# Minibinder substitutions against a polymerase beta nucleotidyltransferase domain

The target is a polymerase beta nucleotidyltransferase domain-containing protein from Bacillota, and the sequence may represent just one of its domains.

Target sequence: MLNIEKIQKEVAPIAQKYGIPRVYLFGSYARGEEKTDSDIDLKVDIQGTKIGLFELSGLRLDLKNRLGVSVDVVTEGGLYENVKNEISKDQVLIYEHKK

Starting 71-residue minibinder: SRRARLARELRRRIRGLDPDDPRDRERIFRIIERFMRDYGISIRELMEILEEYFLREFSYEFYDELVERFQ

Modelled complex:
């Protein structure tokens, strides 16, 4: 059964592998409204990193393989302000790297 | 720059192919495989070229399949 705890558990090692400093969950899984066909929606904070398409694709693929659910990943910098504001209302921090 | 020249050559090789058509998509993947061998470039460098010079011309699903095949 897929829930926030399982998502968080699987995200941590993969985000660490790709050097991603922060990951937020948002959308239906963050609100507890997911259905069987719901994608997992992640927002990543990659400001100040050299993370690009390769690492983001790796994150999506690794998580899909581990969780069996399609994963959508957006970057903070790639969002319109109104979308950013809506996400911030329900987002849940699920990974942050140790300093 | 070397990456700009590589990007122009890749565009030439895939000109006229539609990445949303399954037959063309398979041809593009074969072309990319040969391109990477011809120029000695890794999947990481290829993705950097696509990011910089092709911007968002392909879907994320296409990029994910590319990484899956050649990683």
């Amino acid at each position: 059964m897929l829930n926030i705890e399982k998502i968080q558990k699987e995200v941590a090692p993969i985000a660490q592998k790709y050097g991603i400093p922060r990951v937020y969950l948002f959308g239906s899984y963050a609100r507890g409204e997911e259905k069987t066909d719901s994608d997992i929606d992640l927002k990543v904070d990659i400001q100040g990193t050299k993370i690009g398409l390769f690492e983001l694709s790796g994150l999506r693929l690794d998580l899909k393989n581990r969780l069996g659910v399609s994963v959508d990943v957006v970057t903070e910098g790639g969002l319109y302000e109104n979308v950013k504001n809506e996400i911030s209302k329900d987002q849940v921090l699920i990974y942050e790297h140790k300093k | 720059s070397r990456r700009a020249r590589l990007a122009r050559e890749l565009r030439r090789r895939i000109r006229g192919l539609d990445p949303d058509d399954p037959r063309d998509r398979e041809r593009i993947f074969r072309i990319i495989e040969r391109f990477m061998r011809d120029y000695g470039i890794s999947i990481r460098e290829l993705m950097e070229i696509l990011e910089e010079y092709f911007l968002r011309e392909f879907s994320y699903e296409f990029y994910d399949e590319l990484v899956e095949r050649f990683q």

The site comprises the target's helical residues L53, F54, E55, S57, G58, R60 and L61, with G52 in a loop and D72 and V73 in a strand. The starting binder meets it with helix 3 (I43, R44, M47, E51) and helix 4 (Y60, Y63, D64, V67, E68).

All structures and effects on binding described here are computed, and none is measured. Every substitution is in the binder. Each mutant is built on and compared with the baseline, the best design up to that point.

## D64→K + V67→T

This mutant ranks far worse and has no reliable pose. In the baseline, binder D64 hydrogen-bonds to target S57 and forms a salt bridge with target R60, while binder V67 rests against target F54, S57 and L61. Lysine would bring positive charge toward the arginine, and threonine a hydroxyl into a largely nonpolar contact. Either could be responsible.

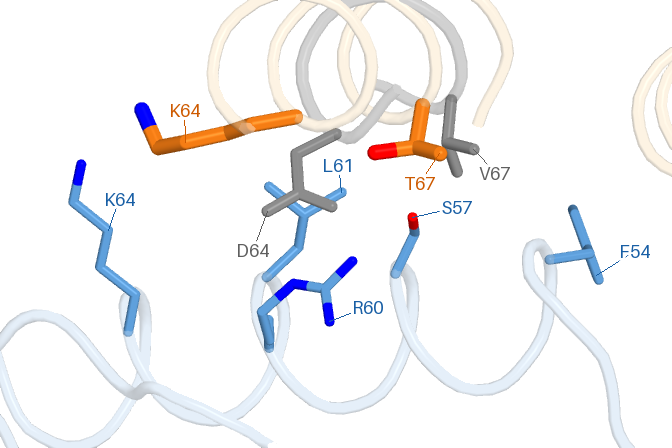
D64→K + V67→T laid onto the baseline pose near target F54, S57, R60 and L61, with old side chains gray, new ones orange and target residues blue. These views use one predicted model apiece and draw its polar contacts as dashes; the text follows the consensus of the predictions, so the two can differ.

## L17→V + I43→L + R44→D + M47→E

The combination is a poorer predicted binder, and its placement is uncertain. Binder I43, R44 and M47 all touch target F54 in the baseline, with M47 also reaching target L53 and R44 pairing with target E55. Two new carboxylates plausibly suit this hydrophobic patch and its acidic neighbor poorly. Binder L17 lies in a loop without a steady target contact.

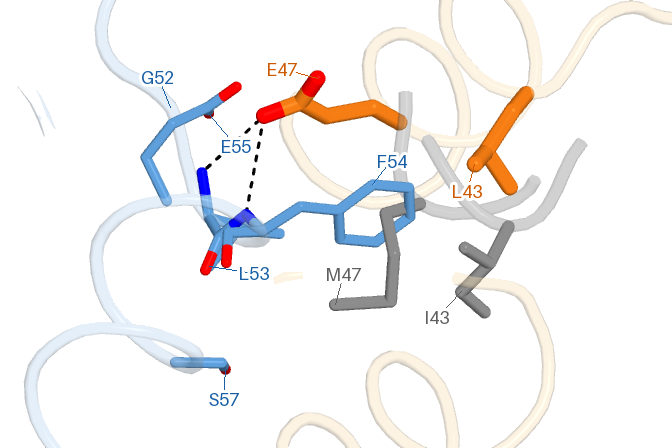
M47→E and I43→L beside target L53, F54 and E55.

## E51→L + R56→K

Together these are predicted to be strongly deleterious. Binder E51 lies against target L53 and hydrogen-bonds to its backbone, which a leucine side chain cannot do. Binder R56 has no steady target contact, making position 51 the likelier cause, although the mutant yields no dependable complex in which to check.

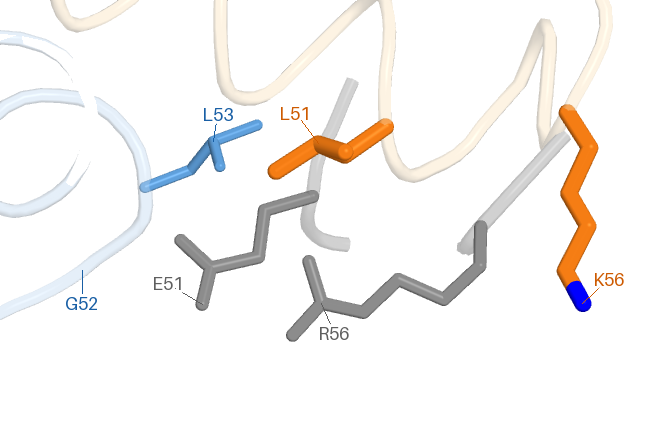
E51→L + R56→K with target G52 and L53.

## R44→D

Alone, R44→D ranks worse, and its binding mode is unresolved. The binder's arginine lies along target F54 and forms a salt bridge with target E55. Aspartate offers little surface to the ring and would be expected to repel the glutamate, so both shape and charge may matter.

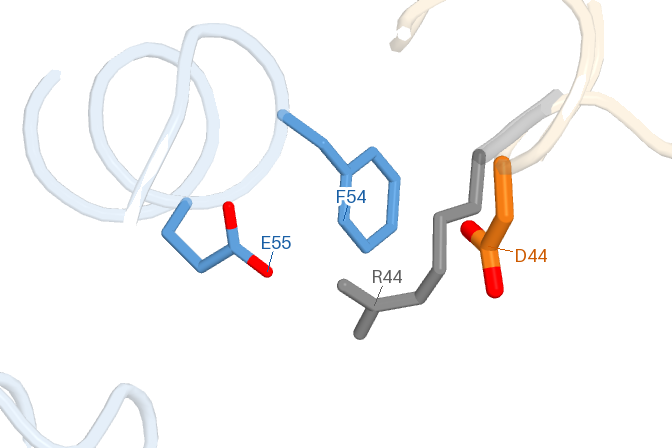
R44→D next to target F54 and E55.

## E51→G + Y63→F + D64→I + E68→R

The result is a much poorer predicted binder with no settled pose. Glycine removes the side chain with which binder E51 reaches the backbone of target L53, and isoleucine cannot reproduce the polar bonds of binder D64 to target S57 and R60. Binder Y63 and E68, which touch target L53 and L61 respectively, change too, so no single cause can be assigned.

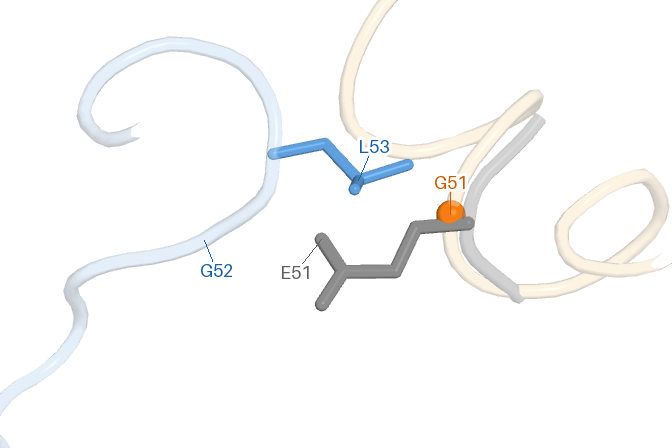
E51→G laid onto the baseline pose at target G52 and L53.

## E51→N + R56→W

This pair is predicted to be neutral and is not carried forward. Binder N51 still touches target L53 but lacks the backbone hydrogen bond, and binder Y60 loses its own contact with that leucine. Binder W56, like the arginine before it, makes no lasting target contact. The hydrogen bond therefore appears dispensable, at least with a small polar residue at position 51.

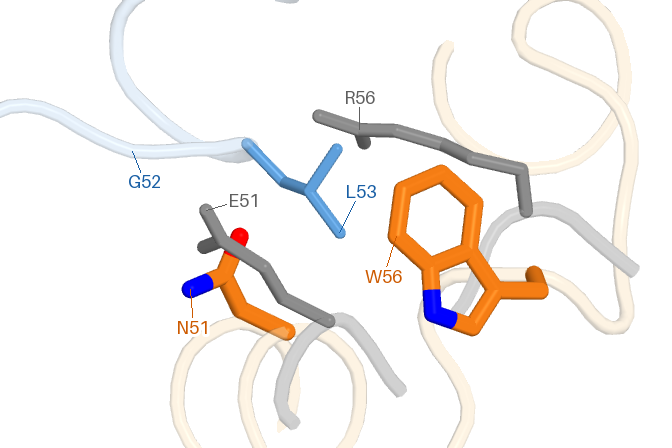
E51→N + R56→W with target G52 and L53.

## D64→L

On its own, D64→L ranks far worse, with no trustworthy placement on the target. Leucine resembles aspartate in shape but can neither hydrogen-bond to target S57 nor pair with target R60. This suggests that polar bonding at binder position 64 matters more than nonpolar contact with nearby target L61.

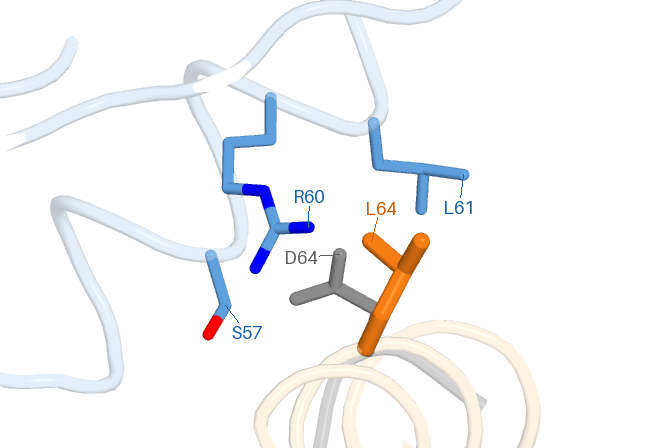
D64→L facing target S57, R60 and L61.

## Y60→D

Y60→D is predicted to be beneficial and enters the baseline. The binder's tyrosine lies against target L53 and R60. Aspartate gives up the leucine contact but forms a salt bridge with the arginine, which is now paired with both binder D60 and D64. That attraction apparently outweighs having the like charge of target D72 close by.

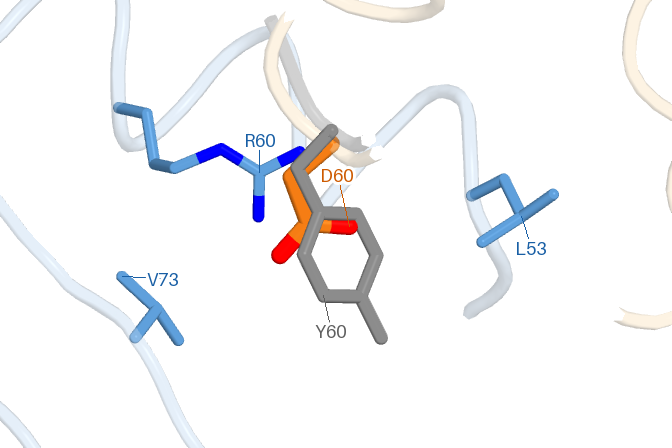
Y60→D near target L53, R60 and V73.

## E51→D + V67→L

The double mutant ranks better, and both substitutions are kept. Binder D51 retains the contact and backbone hydrogen bond with target L53, and binder L67 touches the same target residues as valine: F54, S57 and L61. Elsewhere, binder R56 gains contact with target L53, while binder I43 eases away from target F54 and binder D64 fits less closely against target S57. The larger leucine may fill its space more fully, but this mutant cannot apportion the gain.

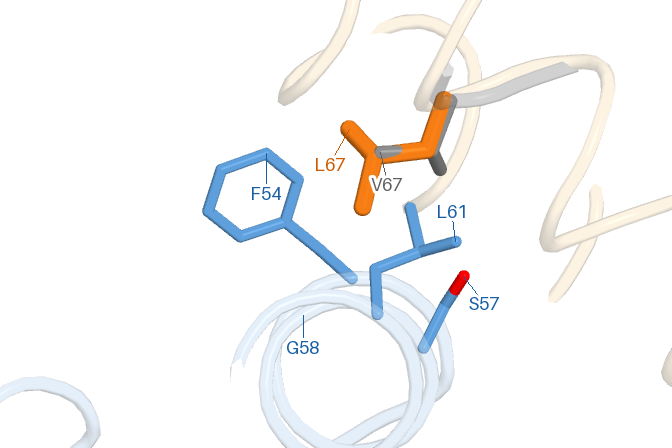
V67→L among target F54, S57, G58 and L61.

## M36→L + R44→K + L46→F + Y63→T

This mutant is a better predicted binder and becomes the baseline with all four substitutions. Binder T63 keeps the tyrosine's contact with target L53 and adds a hydrogen bond to target R60 and a backbone hydrogen bond with target S57. Binder K44 stays against target F54 without the salt bridge to target E55, and binder R56 leaves target L53. Binder positions 36 and 46 have no steady target contact before or after. The new bonds at T63 are an appealing explanation, though its effect is not isolated.

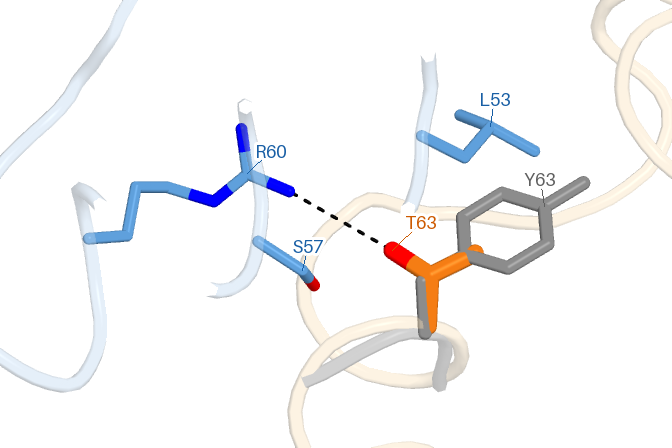
Y63→T beside target L53, S57 and R60.

## D60→Q + L67→I

These substitutions rank far worse. Binder Q60 trades the salt bridge with target R60 for a hydrogen bond, and binder I67 keeps target F54 and L61 but loses S57. Binder T63 also loses its contact with target L53 and its backbone bond with target S57, and binder D64 sits less closely against target R60. Lost charge, branching close to the backbone at position 67, or both may loosen the fit of helix 4.

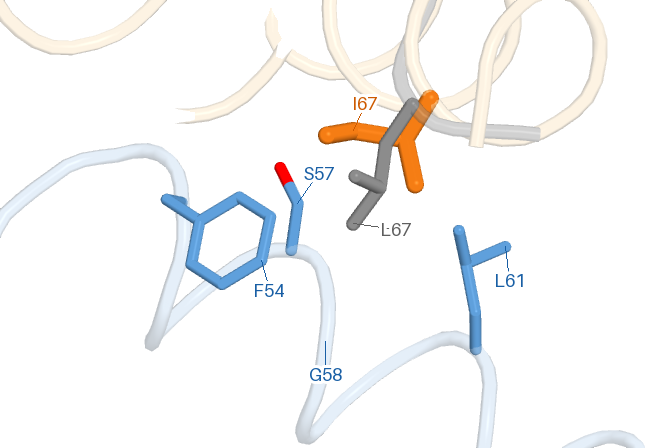
L67→I with target F54, S57, G58 and L61.

## D51→S + D64→E + L67→K + E68→L

The set is predicted to be highly deleterious, and no convincing complex emerges. Lysine would put a charge where binder L67 nestles between target F54 and L61, and glutamate lengthens the side chain that links binder position 64 to target S57 and R60. Serine may also weaken the contact of binder D51 with target G52 and L53, whereas binder E68 only grazes target L61. The effects cannot be separated.

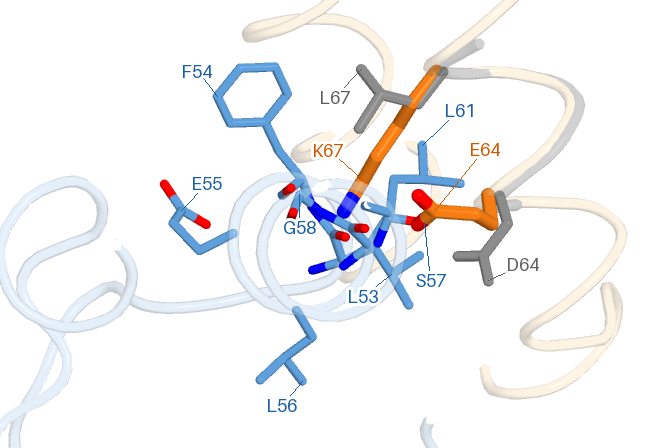
L67→K and D64→E laid onto the baseline pose near target F54, S57, G58 and L61.

## D64→P

Proline here makes a far poorer predicted binder, whose position on the target is undetermined. It removes the carboxylate that engages target S57 and R60, and its lack of a backbone NH may also distort the binder's helix 4. The first effect is shared with D64→L, so helix damage is not needed to explain the result.

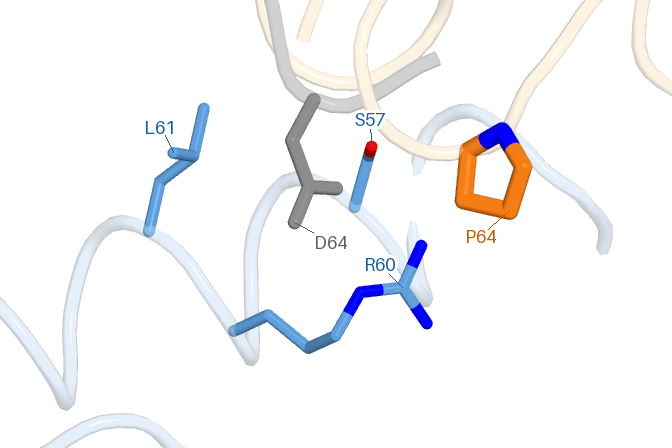
D64→P laid onto the baseline pose by target S57, R60 and L61.

## I43→Y + K44→A + M47→S + L67→Q

This mutant ranks far worse and cannot be placed with confidence. All four binder positions border target F54, although I43 now only brushes it. Alanine and serine shorten the side chains that cover the ring from helix 3, and glutamine makes the helix 4 contact polar. A combined loss of hydrophobic cover is a reasonable inference.

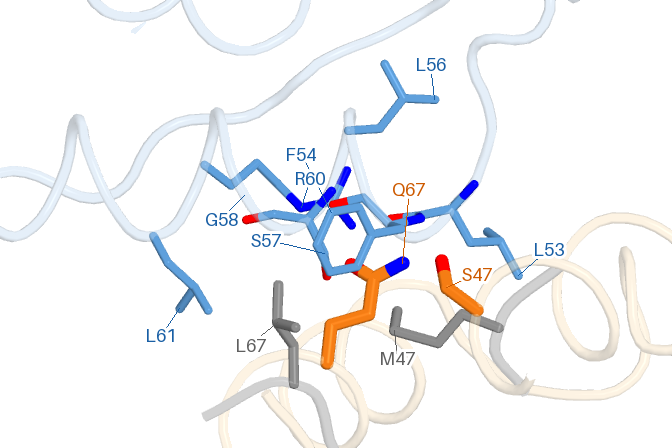
L67→Q and M47→S laid onto the baseline pose around target L53, F54, S57 and L61.

## I43→H + K44→M + T63→L + E68→Q

A large deleterious effect is predicted, with no well-defined pose. Leucine lacks the hydroxyl of binder T63, a residue that hydrogen-bonds to target R60, and may crowd the approach to target S57. Binder K44 touches target F54, while binder I43 and E68 are marginal to the interface. Position 63 is a plausible cause, but the other substitutions are not excluded.

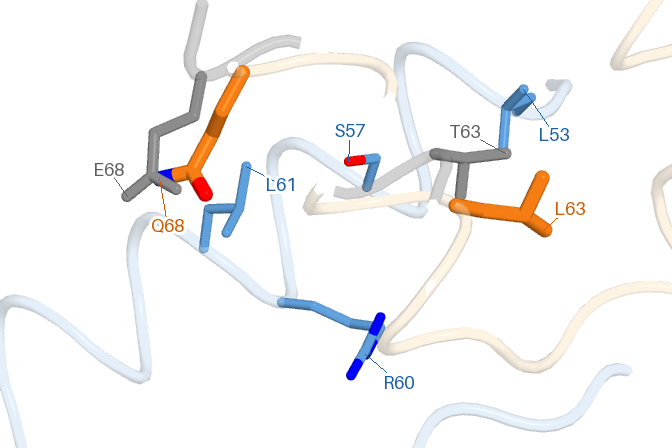
T63→L and E68→Q near target L53, S57, R60 and L61.

## L67→V

Restoring the original valine ranks worse. Binder V67 now reaches only target L61, losing F54 and S57, and binder T63 loses its contact with target L53 and its backbone bond with target S57. A new salt bridge between binder K44 and target E55 does not compensate. This single change supports a role for leucine's extra reach in seating helix 4.

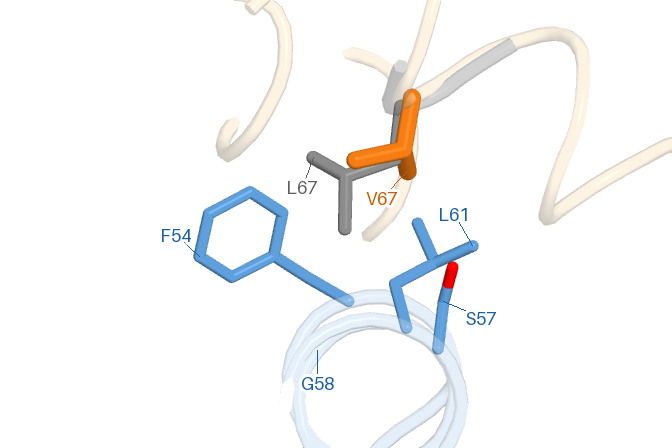
L67→V opposite target F54, S57, G58 and L61.

## L67→S

The serine mutant is a much poorer predicted binder. Binder S67 hydrogen-bonds to target S57 but gives up leucine's close fit against that residue, F54 and L61. Binder T63 again loses its backbone bond with target S57. A new hydrogen bond seems a poor exchange for hydrophobic bulk here.

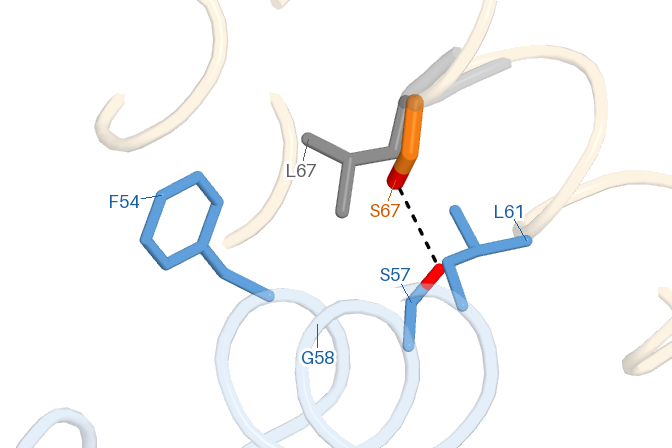
L67→S with target F54, S57, G58 and L61.

## K44→A + M47→S + L50→Q + E68→I

This combination ranks far worse, leaving the binding mode uncertain. Shortening binder K44 and M47 would uncover target F54 and L53, while binder L50 and E68 make only glancing contact with target L53 and L61, respectively. Binder L67 is intact this time, which points toward a need for nonpolar contact from helix 3 as well, without singling out a residue.

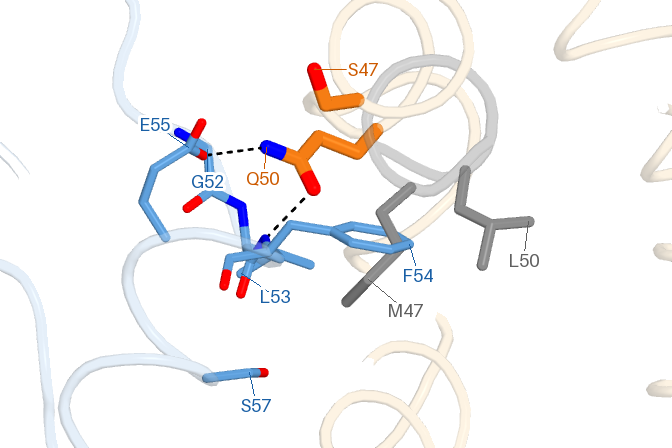
M47→S and L50→Q near target G52, L53 and F54.

## K44→G + D64→E

The pair is predicted to be strongly deleterious and gives no reliable pose. Glycine removes the contact of binder K44 with target F54 and may destabilize helix 3. Glutamate preserves the charge of binder D64, but its extra methylene could misalign the bonds to target S57 and R60. D64→E is never tested alone, so a strict length requirement remains tentative.

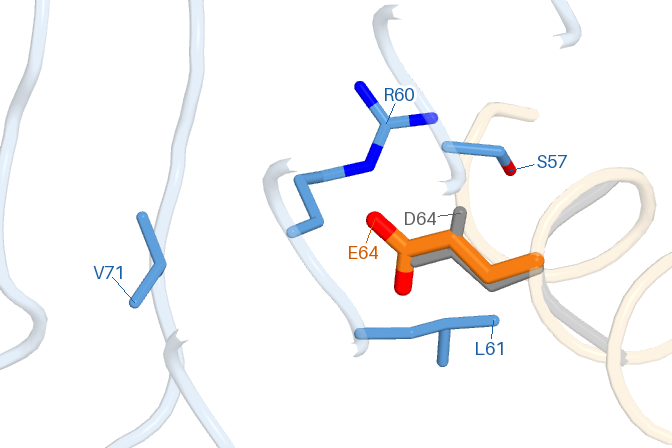
D64→E laid onto the baseline pose near target S57, R60 and L61.

## The final design

The best design carries M36→L + R44→K + L46→F + E51→D + Y60→D + Y63→T + V67→L. It ranks far better than the starting binder, and its interface is predicted with confidence.

Final sequence: SRRARLARELRRRIRGLDPDDPRDRERIFRIIERFLRDYGISIKEFMEILDEYFLREFSDEFTDELLERFQ

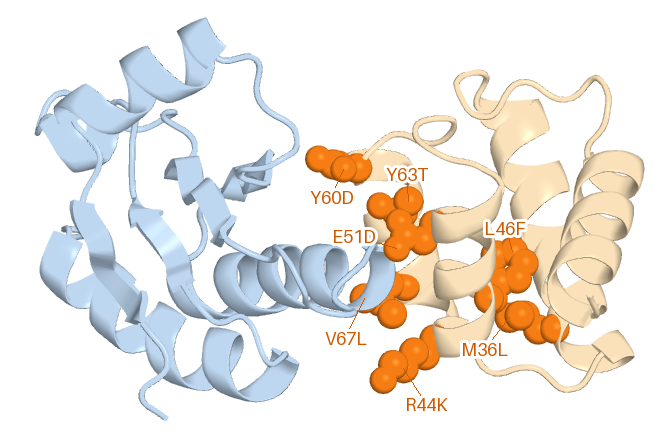
The whole final complex, with the target pale blue, the binder pale orange and side chains that differ from the start as orange spheres.

## What the predictions favor

The predictions favor nonpolar cover over target L53, F54 and L61, next to acidic and hydroxyl groups directed at target S57 and R60.

On binder helix 4, D64 bonds to both of those polar residues, and every mutant replacing it ranks far worse. Binder D60 supplies another salt bridge to target R60 and is preferred to tyrosine. Small, polar T63 fits the same network, though it arrives with other changes. Position 67 favors leucine, spanning target F54, S57 and L61, over the smaller valine and especially over serine.

On binder helix 3, the favored arrangement has long side chains at 44 and 47, with lysine against target F54 and methionine against target L53 and F54. A salt bridge to target E55 appears optional. Position 51 accommodates the polar residues aspartate, glutamate and asparagine near target L53. Its backbone hydrogen bond to that residue is absent from the final model.

The predictions argue against removing the carboxylate at binder position 64, placing an acid at 44, or making 67 small or polar. On evidence from combined substitutions only, they also discourage trimming 44 and 47, neutralizing 60, and putting leucine at 51 or 63.